Side chains at the interface of a minibinder and ketosteroid isomerase

The surface that this 93-residue minibinder covers on bacterial ketosteroid isomerase consists of a pocket rich in aromatic side chains and the helix, strands and loops around it. All structures and outcomes here are computed rather than measured, with each effect judged by comparing predicted interfaces.

Target sequence: MAQFDHRILIVTVYAAFNARAIDEVLANMHPDVDWPNGWEGGRVIGHEAVRDYWTRQWEVLNPRVEPLGCETDAAGFIVVDVHQVVKDLSGNTLNDGMIQHIYQLEDGLIKRMVIRNG

Starting binder sequence: SEEEVKEYIRAQVKVIARMSPAKQEQIASQLAALIDDPEAGRRLKAALLRALRNGADDESTEAFLEEVRRFGLLEEVFRILHELLQQQDIRVM

Predicted complex (target, then binder):
């Protein structure tokens, strides 16, 4: 195909994250994936570091992330508009807002993601 | 109810305990500054920092909650911490 549509990848990854299906999310990632620790700061590298980051996050937070749109920019990065709702475990909303996730793929797998203010 | 407010504060303390030490200190100092009674502010700051340094374990968290209750400040502390946490621009995923 002359055009590649990443929408199915994106919908699948976010649904898996919201369902806490870590292995399904990681299956779409490069083994050396470079992922942001948006909660604690810095970055994590690789499947086990991502798993550890999310497992620690879910011990204290109950996040939900909804992709609202997905476009490939001129440089070939996938730009996802995300509605992020972050609650604590008692149900208090700590963040409810728009943010952007910017993806770089390598060989059809997620190689790097960065968070950008929406 | 008082028990619901305590549960809200327990969840808040667990979230703050996962933040950097610098953010923990900032939040504890802001809590103390927003409490009108300076003695209560100092005691609650110390008790909160103790709970945070213990990773929000049950014993130290309950000690913090008991200090808040003794000053009659449960709802005020919940409200202050709720506002402070909303200011942290928490990002997930």
């Amino acid at each position: 195909m002359a055009q590649f549509d990443h929408r199915i990848l994106i919908v699948t990854v976010y649904a898996a994250f919201n369902a806490r299906a870590i292995d399904e999310v990681l299956a779409n990632m490069h083994p050396d994936v470079d992922w942001p620790n948006g909660w604690e700061g810095g970055r994590v590298i690789g499947h086990e570091a991502v798993r550890d980051y999310w497992t620690r996050q879910w011990e204290v937070l109950n996040p939900r992330v909804e992709p609202l749109g997905c476009e490939t920019d001129a440089a070939g990065f996938i730009v996802v508009d995300v509605h992020q709702v972050v609650k604590d475990l008692s149900g208090n909303t700590l963040n409810d807002g728009m943010i952007q996730h910017i993806y770089q793929l390598e060989d059809g797998l997620i190689k790097r993601m960065v968070i950008r203010n929406g | 109810s008082e028990e619901e407010v305590k549960e809200y504060i327990r969840a808040q303390v667990k979230v703050i305990a996962r933040m950097s030490p610098a953010k923990q200190e900032q939040i504890a100092s802001q809590l103390a500054a927003l409490i009108d009674d300076p003695e209560a502010g100092r005691r609650l700051k110390a008790a909160l920092l103790r709970a945070l340094r213990n990773g929000a374990d049950d014993e130290s968290t309950e000690a913090f909650l008991e200090e808040v209750r003794r000053f009659g400040l449960l709802e005020e502390v919940f409200r202050i911490l709720h506002e402070l946490l909303q200011q942290q621009d928490i990002r997930v995923m």

At the start, the binder's first helix lies against target V60, L61 and the loop around S90, while its fifth helix meets target N92 to L94. Its tail, I90 to M93, reaches into the pocket. Each step makes a substitution in the incumbent, the best design so far, which changes only when a substitution is favored.

Step 1. M93I, at the binder's last residue, is disfavored by the calculation. Methionine nestles among target Y14, F17, W35, V65 and H101, with a backbone hydrogen bond to W35. With isoleucine, the binder cannot be placed reliably. A shorter side chain that branches next to the backbone may fit this pocket poorly.

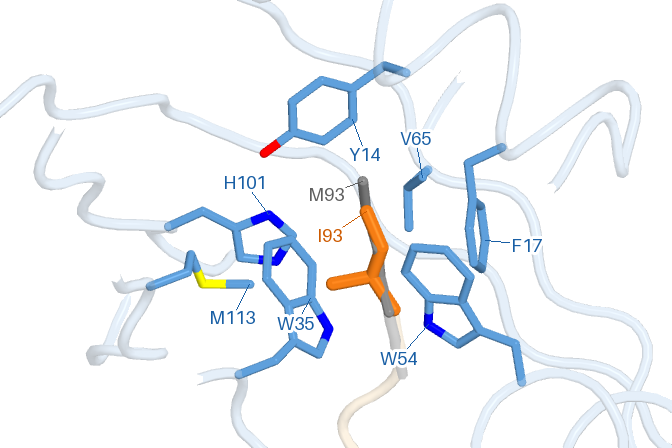
Binder M93I, with the old side chain in gray, the new one in orange, and target residues including Y14, F17, W35 and H101 in blue. Only one of the repeated predictions is pictured each time, with dashes for its possible hydrogen bonds; a bond that most other predictions lack is treated as absent in the text.

Step 2. The calculation disfavors K14F in the binder's first helix. Lysine only grazes target V60, whereas phenylalanine rests against it. However, binder E7 loses its backbone hydrogen bond to target S90, and binder R18 loses both its hydrogen bond to the target R56 backbone and its salt bridge to E59. These losses appear to outweigh the added packing.

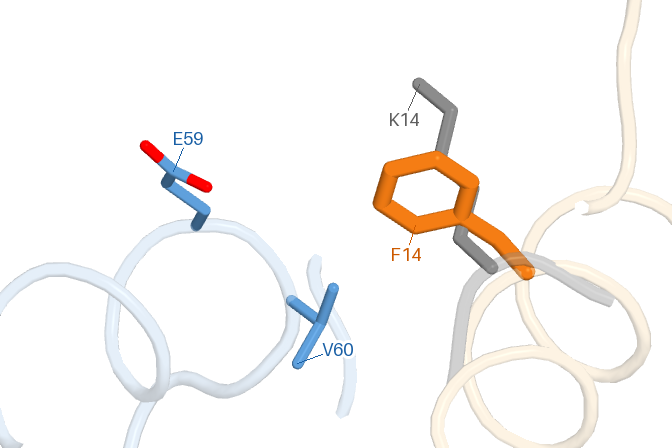
Binder K14F with target E59 and V60.

Step 3. R91N, in the binder's tail, is disfavored. Arginine lies along target G38, I99 and I115, hydrogen bonds to N117, and pairs backbone to backbone with W39. The asparagine variant yields no dependable arrangement, perhaps because its side chain is too short to combine nonpolar contact with polar reach.

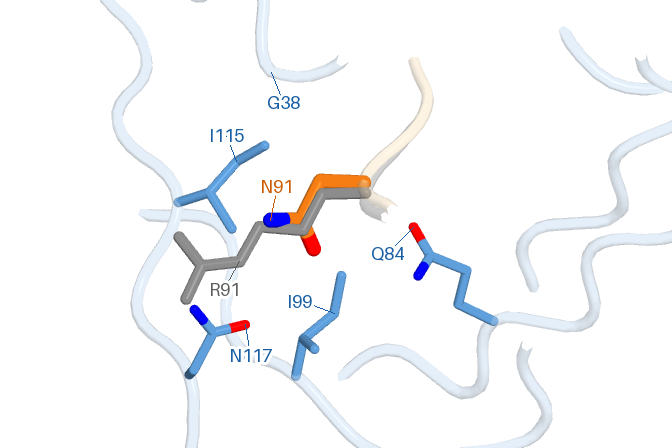
Binder R91N with target residues including G38, I99, I115 and N117.

Step 4. V15H, in the first helix, is strongly disfavored. Valine sits on a hydrophobic patch formed by target V60, L61 and L94, and with histidine the binder's position becomes uncertain. The larger, more polar ring probably suits that patch badly.

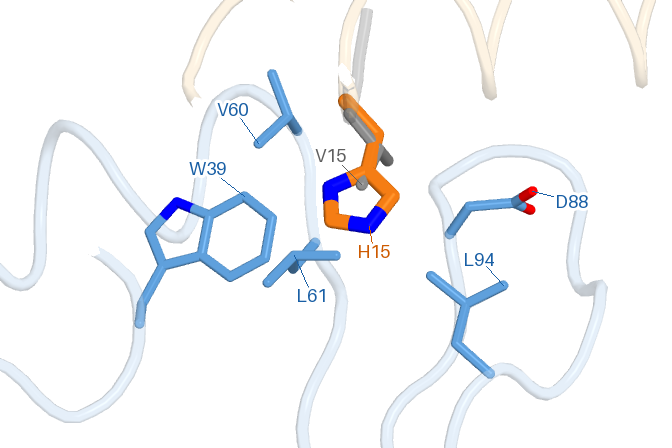
Binder V15H, overlaid on the earlier design's pose, with target residues including V60, L61 and L94.

Step 5. The calculation is essentially indifferent to R79E in the fifth helix. Neither side chain keeps a steady contact with the target, which may explain why reversing the charge matters so little. The incumbent retains arginine.

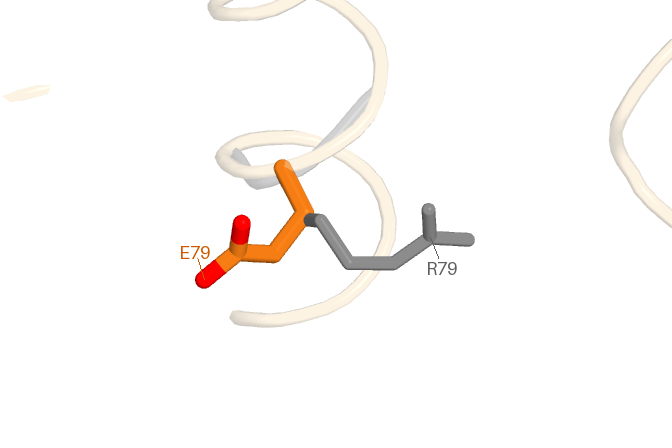
Binder R79E, with no target residue near enough to be drawn.

Step 6. In the tail, I90T is strongly disfavored. Isoleucine contacts target W39 and L94, and its backbone hydrogen bonds to Q84. No trustworthy placement emerges with threonine. Both residues branch next to the backbone, so the likely cost is trading hydrocarbon bulk for a hydroxyl group.

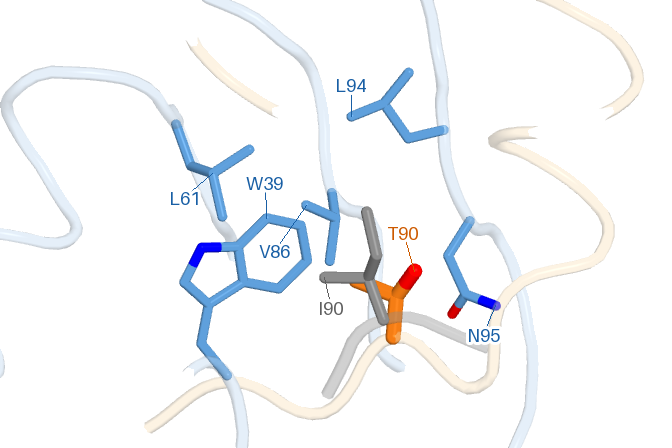
Binder I90T with target residues including W39, L61, V86 and L94.

Step 7. R18W, in the first helix, is favored and enters the incumbent. Arginine lies against target W39, R56, E59 and V60, with polar links to E59 and the R56 backbone. Tryptophan gives up those links, keeps contact with W39, R56 and V60, and adds a backbone hydrogen bond to W39, while binder R91 loses its own bond to that residue. A broad aromatic face seems to serve this rim better than a charge does.

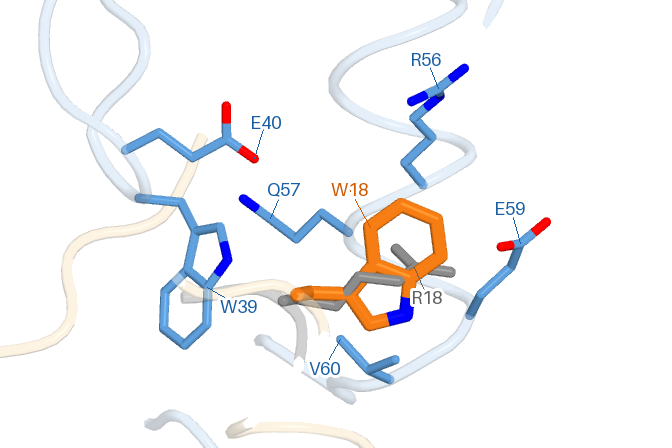
Binder R18W with target residues including W39, R56, E59 and V60.

Step 8. The calculation disfavors D89V, at the base of the tail. Aspartate brushes target N95 and N117, while valine finds no lasting partner. Binder R91 also loses contact with target I99, and binder V92 loses its backbone hydrogen bond to target Q84. Valine may alter the course of the tail.

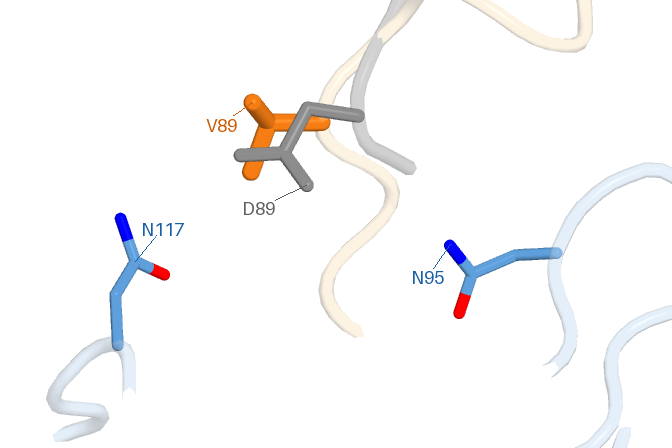
Binder D89V with target N95 and N117.

Step 9. M93L is disfavored. Leucine keeps methionine's packing partners and also rests against target W54, but the backbone hydrogen bond that the incumbent makes to W54 disappears. Hydrophobicity alone seems insufficient, and methionine's flexible, unbranched chain may seat the terminus better.

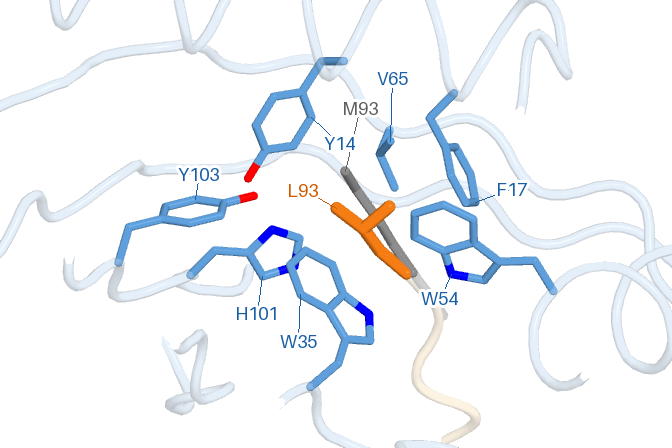
Binder M93L with target residues including Y14, F17, W35 and W54.

Step 10. D89N is favored by the calculation and is carried forward. Aspartate skims target N95 and N117, asparagine skims only N95, and binder A11 gains contact with target S90. These small changes do not clearly explain the result, though removing the charge while keeping a small polar group may help.

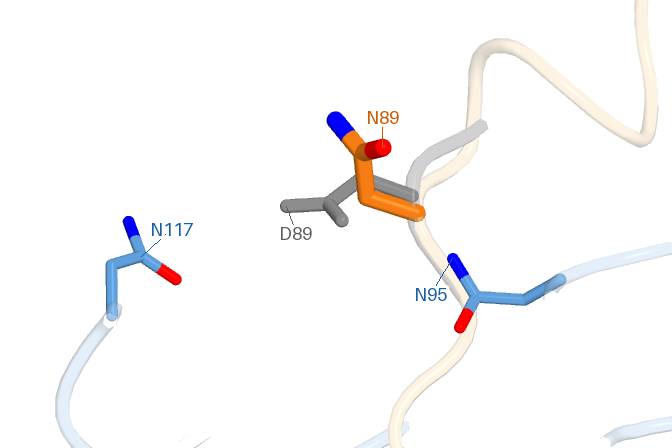
Binder D89N with target N95 and N117.

Step 11. The calculation strongly disfavors M93W. Tryptophan retains methionine's neighbors, adds target V13, W54 and M113, and hydrogen bonds to H101 and Y103. At target S90, a backbone hydrogen bond from binder E7 replaces the contact from binder A11. The richer contacts do not account for the outcome; the rigid ring may crowd the pocket.

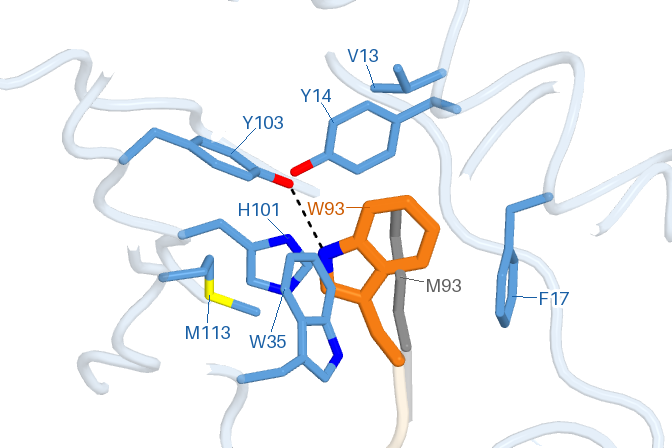
Binder M93W with target residues including V13, H101, Y103 and M113.

Step 12. H82L, in the fifth helix, is favored and joins the incumbent. Both side chains make only glancing contact with target N92, T93 and L94, so the contacts offer no explanation. Leucine's greater tendency to form a helix is one possible reason.

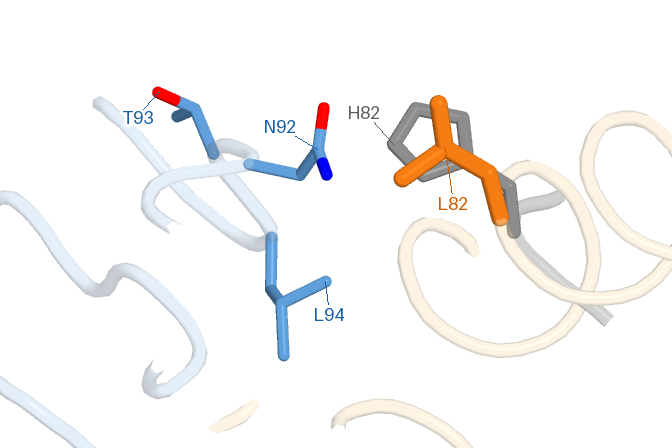
Binder H82L with target N92, T93 and L94.

Step 13. At the same position, L82F is strongly disfavored. Phenylalanine presses against target N92, which leucine hardly reaches, but binder F78 loses its contact there. Binder K14 and V15, both resting on target V60 in the incumbent, come away from it. The larger ring may shift how both helices sit.

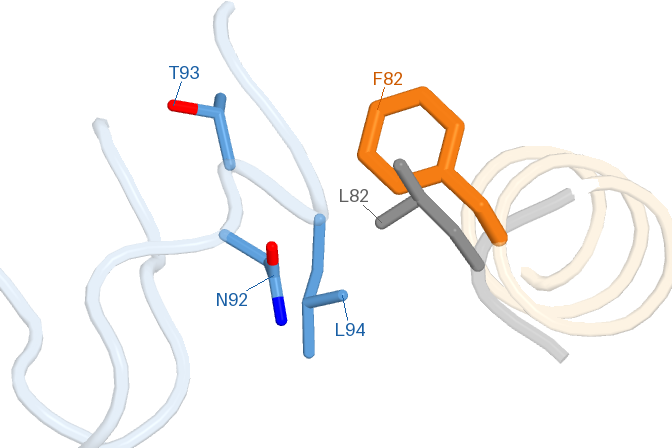
Binder L82F with target N92, T93 and L94.

Step 14. E7N, in the first helix, is about neutral in the calculation, and glutamate stays. Either residue makes only faint contact with target S90, consistent with a peripheral role.

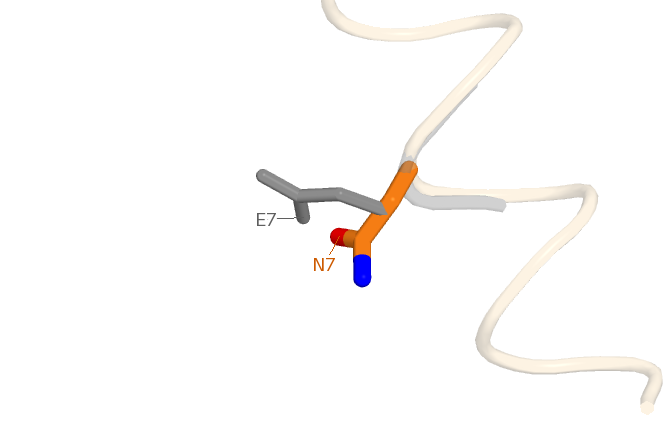
Binder E7N, with no target residue close enough to appear.

Step 15. M93R is strongly disfavored. Arginine leaves methionine's aromatic surroundings for target G38, M113 and I115, hydrogen bonding to the G38 backbone while its own backbone bonds to Y53, W54 and Q57. The backbone bond of binder I90 switches from target Q84 to N95, and binder K14 and V15 lose target V60. The pocket probably accommodates a long, charged side chain poorly.

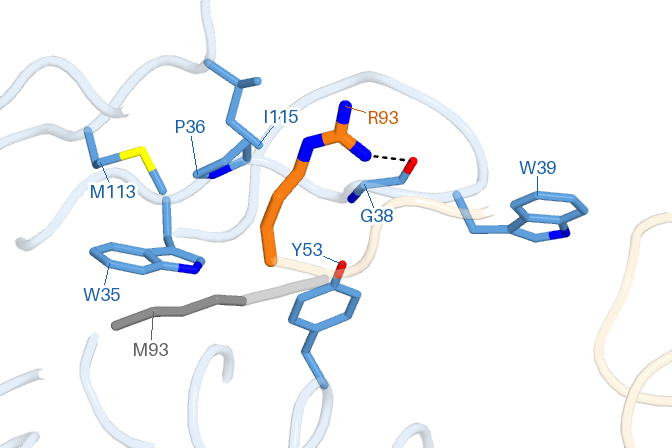
Binder M93R with target residues including G38, Y53, M113 and I115.

Step 16. The calculation strongly disfavors L85F in the fifth helix. Both residues lie against target L94, but binder K14 loses target V60. Hydrogen bonds also vanish between binder N89 and target N95, and between the binder V92 backbone and target Q84. Extra bulk here may unsettle the wider interface.

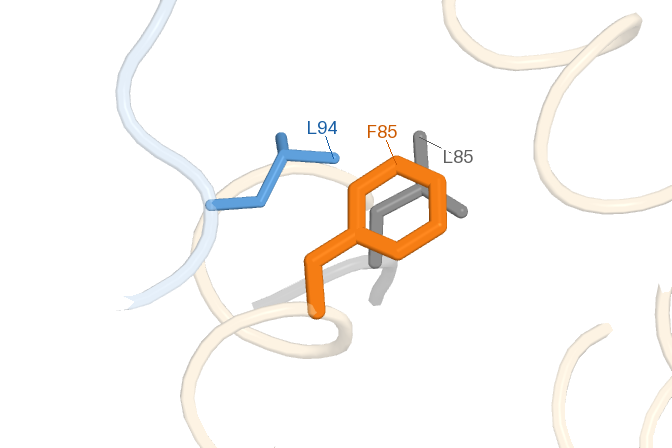
Binder L85F with target L94.

Step 17. W18N is disfavored, so tryptophan remains. Asparagine keeps contact with target W39 and V60 but not Q57, which tryptophan reaches in the incumbent. Binder R91 regains its backbone pairing with target W39, while binder N89 loses its hydrogen bond to target N95. The small amide probably covers too little of the rim.

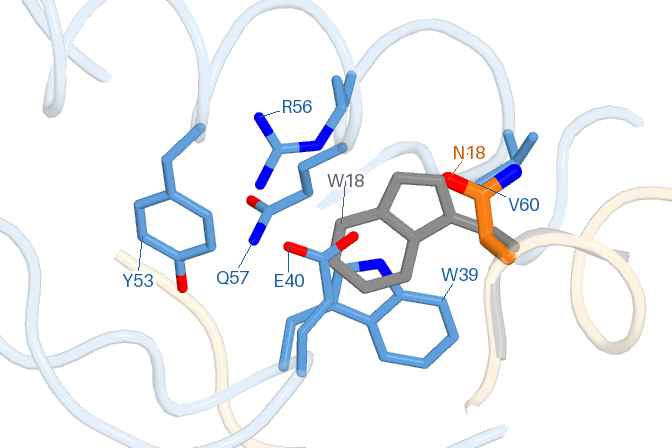
Binder W18N with target residues including W39, Q57 and V60.

The best design overall carries R18W, D89N and H82L. The calculation strongly favors it over the start and models its interface with confidence.

Final binder sequence: SEEEVKEYIRAQVKVIAWMSPAKQEQIASQLAALIDDPEAGRRLKAALLRALRNGADDESTEAFLEEVRRFGLLEEVFRILLELLQQQNIRVM

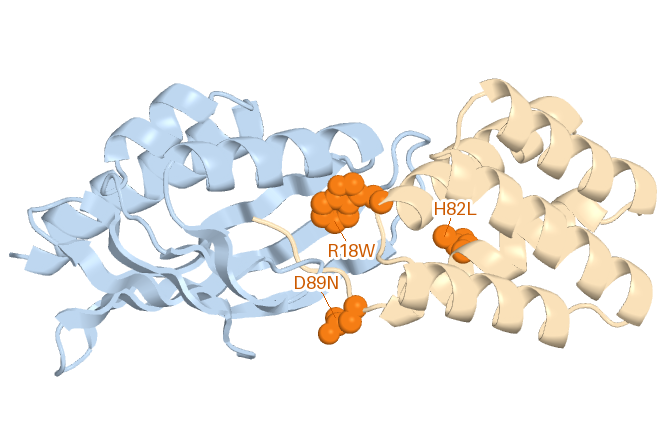
The whole final complex, with the target in pale blue, the binder in pale orange, and the substituted side chains W18, L82 and N89 as orange spheres.

Against this target, the predictions favor a tail anchored by hydrophobic side chains: flexible M93 in the aromatic pocket and I90 against target W39 and L94. Binder R91 supplies length and a hydrogen bond to target N117, and a neutral amide is preferred at binder position 89. On the binder's helices, they favor compact, nonpolar V15 on the patch around target L61, broad W18 across target W39 and V60, and leucine at positions 82 and 85. Binder positions 7 and 79 tolerate the substitutions tried.

The predictions argue against polar replacements at binder positions 15 and 90, asparagine at 18 and 91, valine at 89, and branched, bulky or charged residues at 93. They also argue against phenylalanine at 14, 82 and 85, where local packing is kept or gained while contacts elsewhere are lost.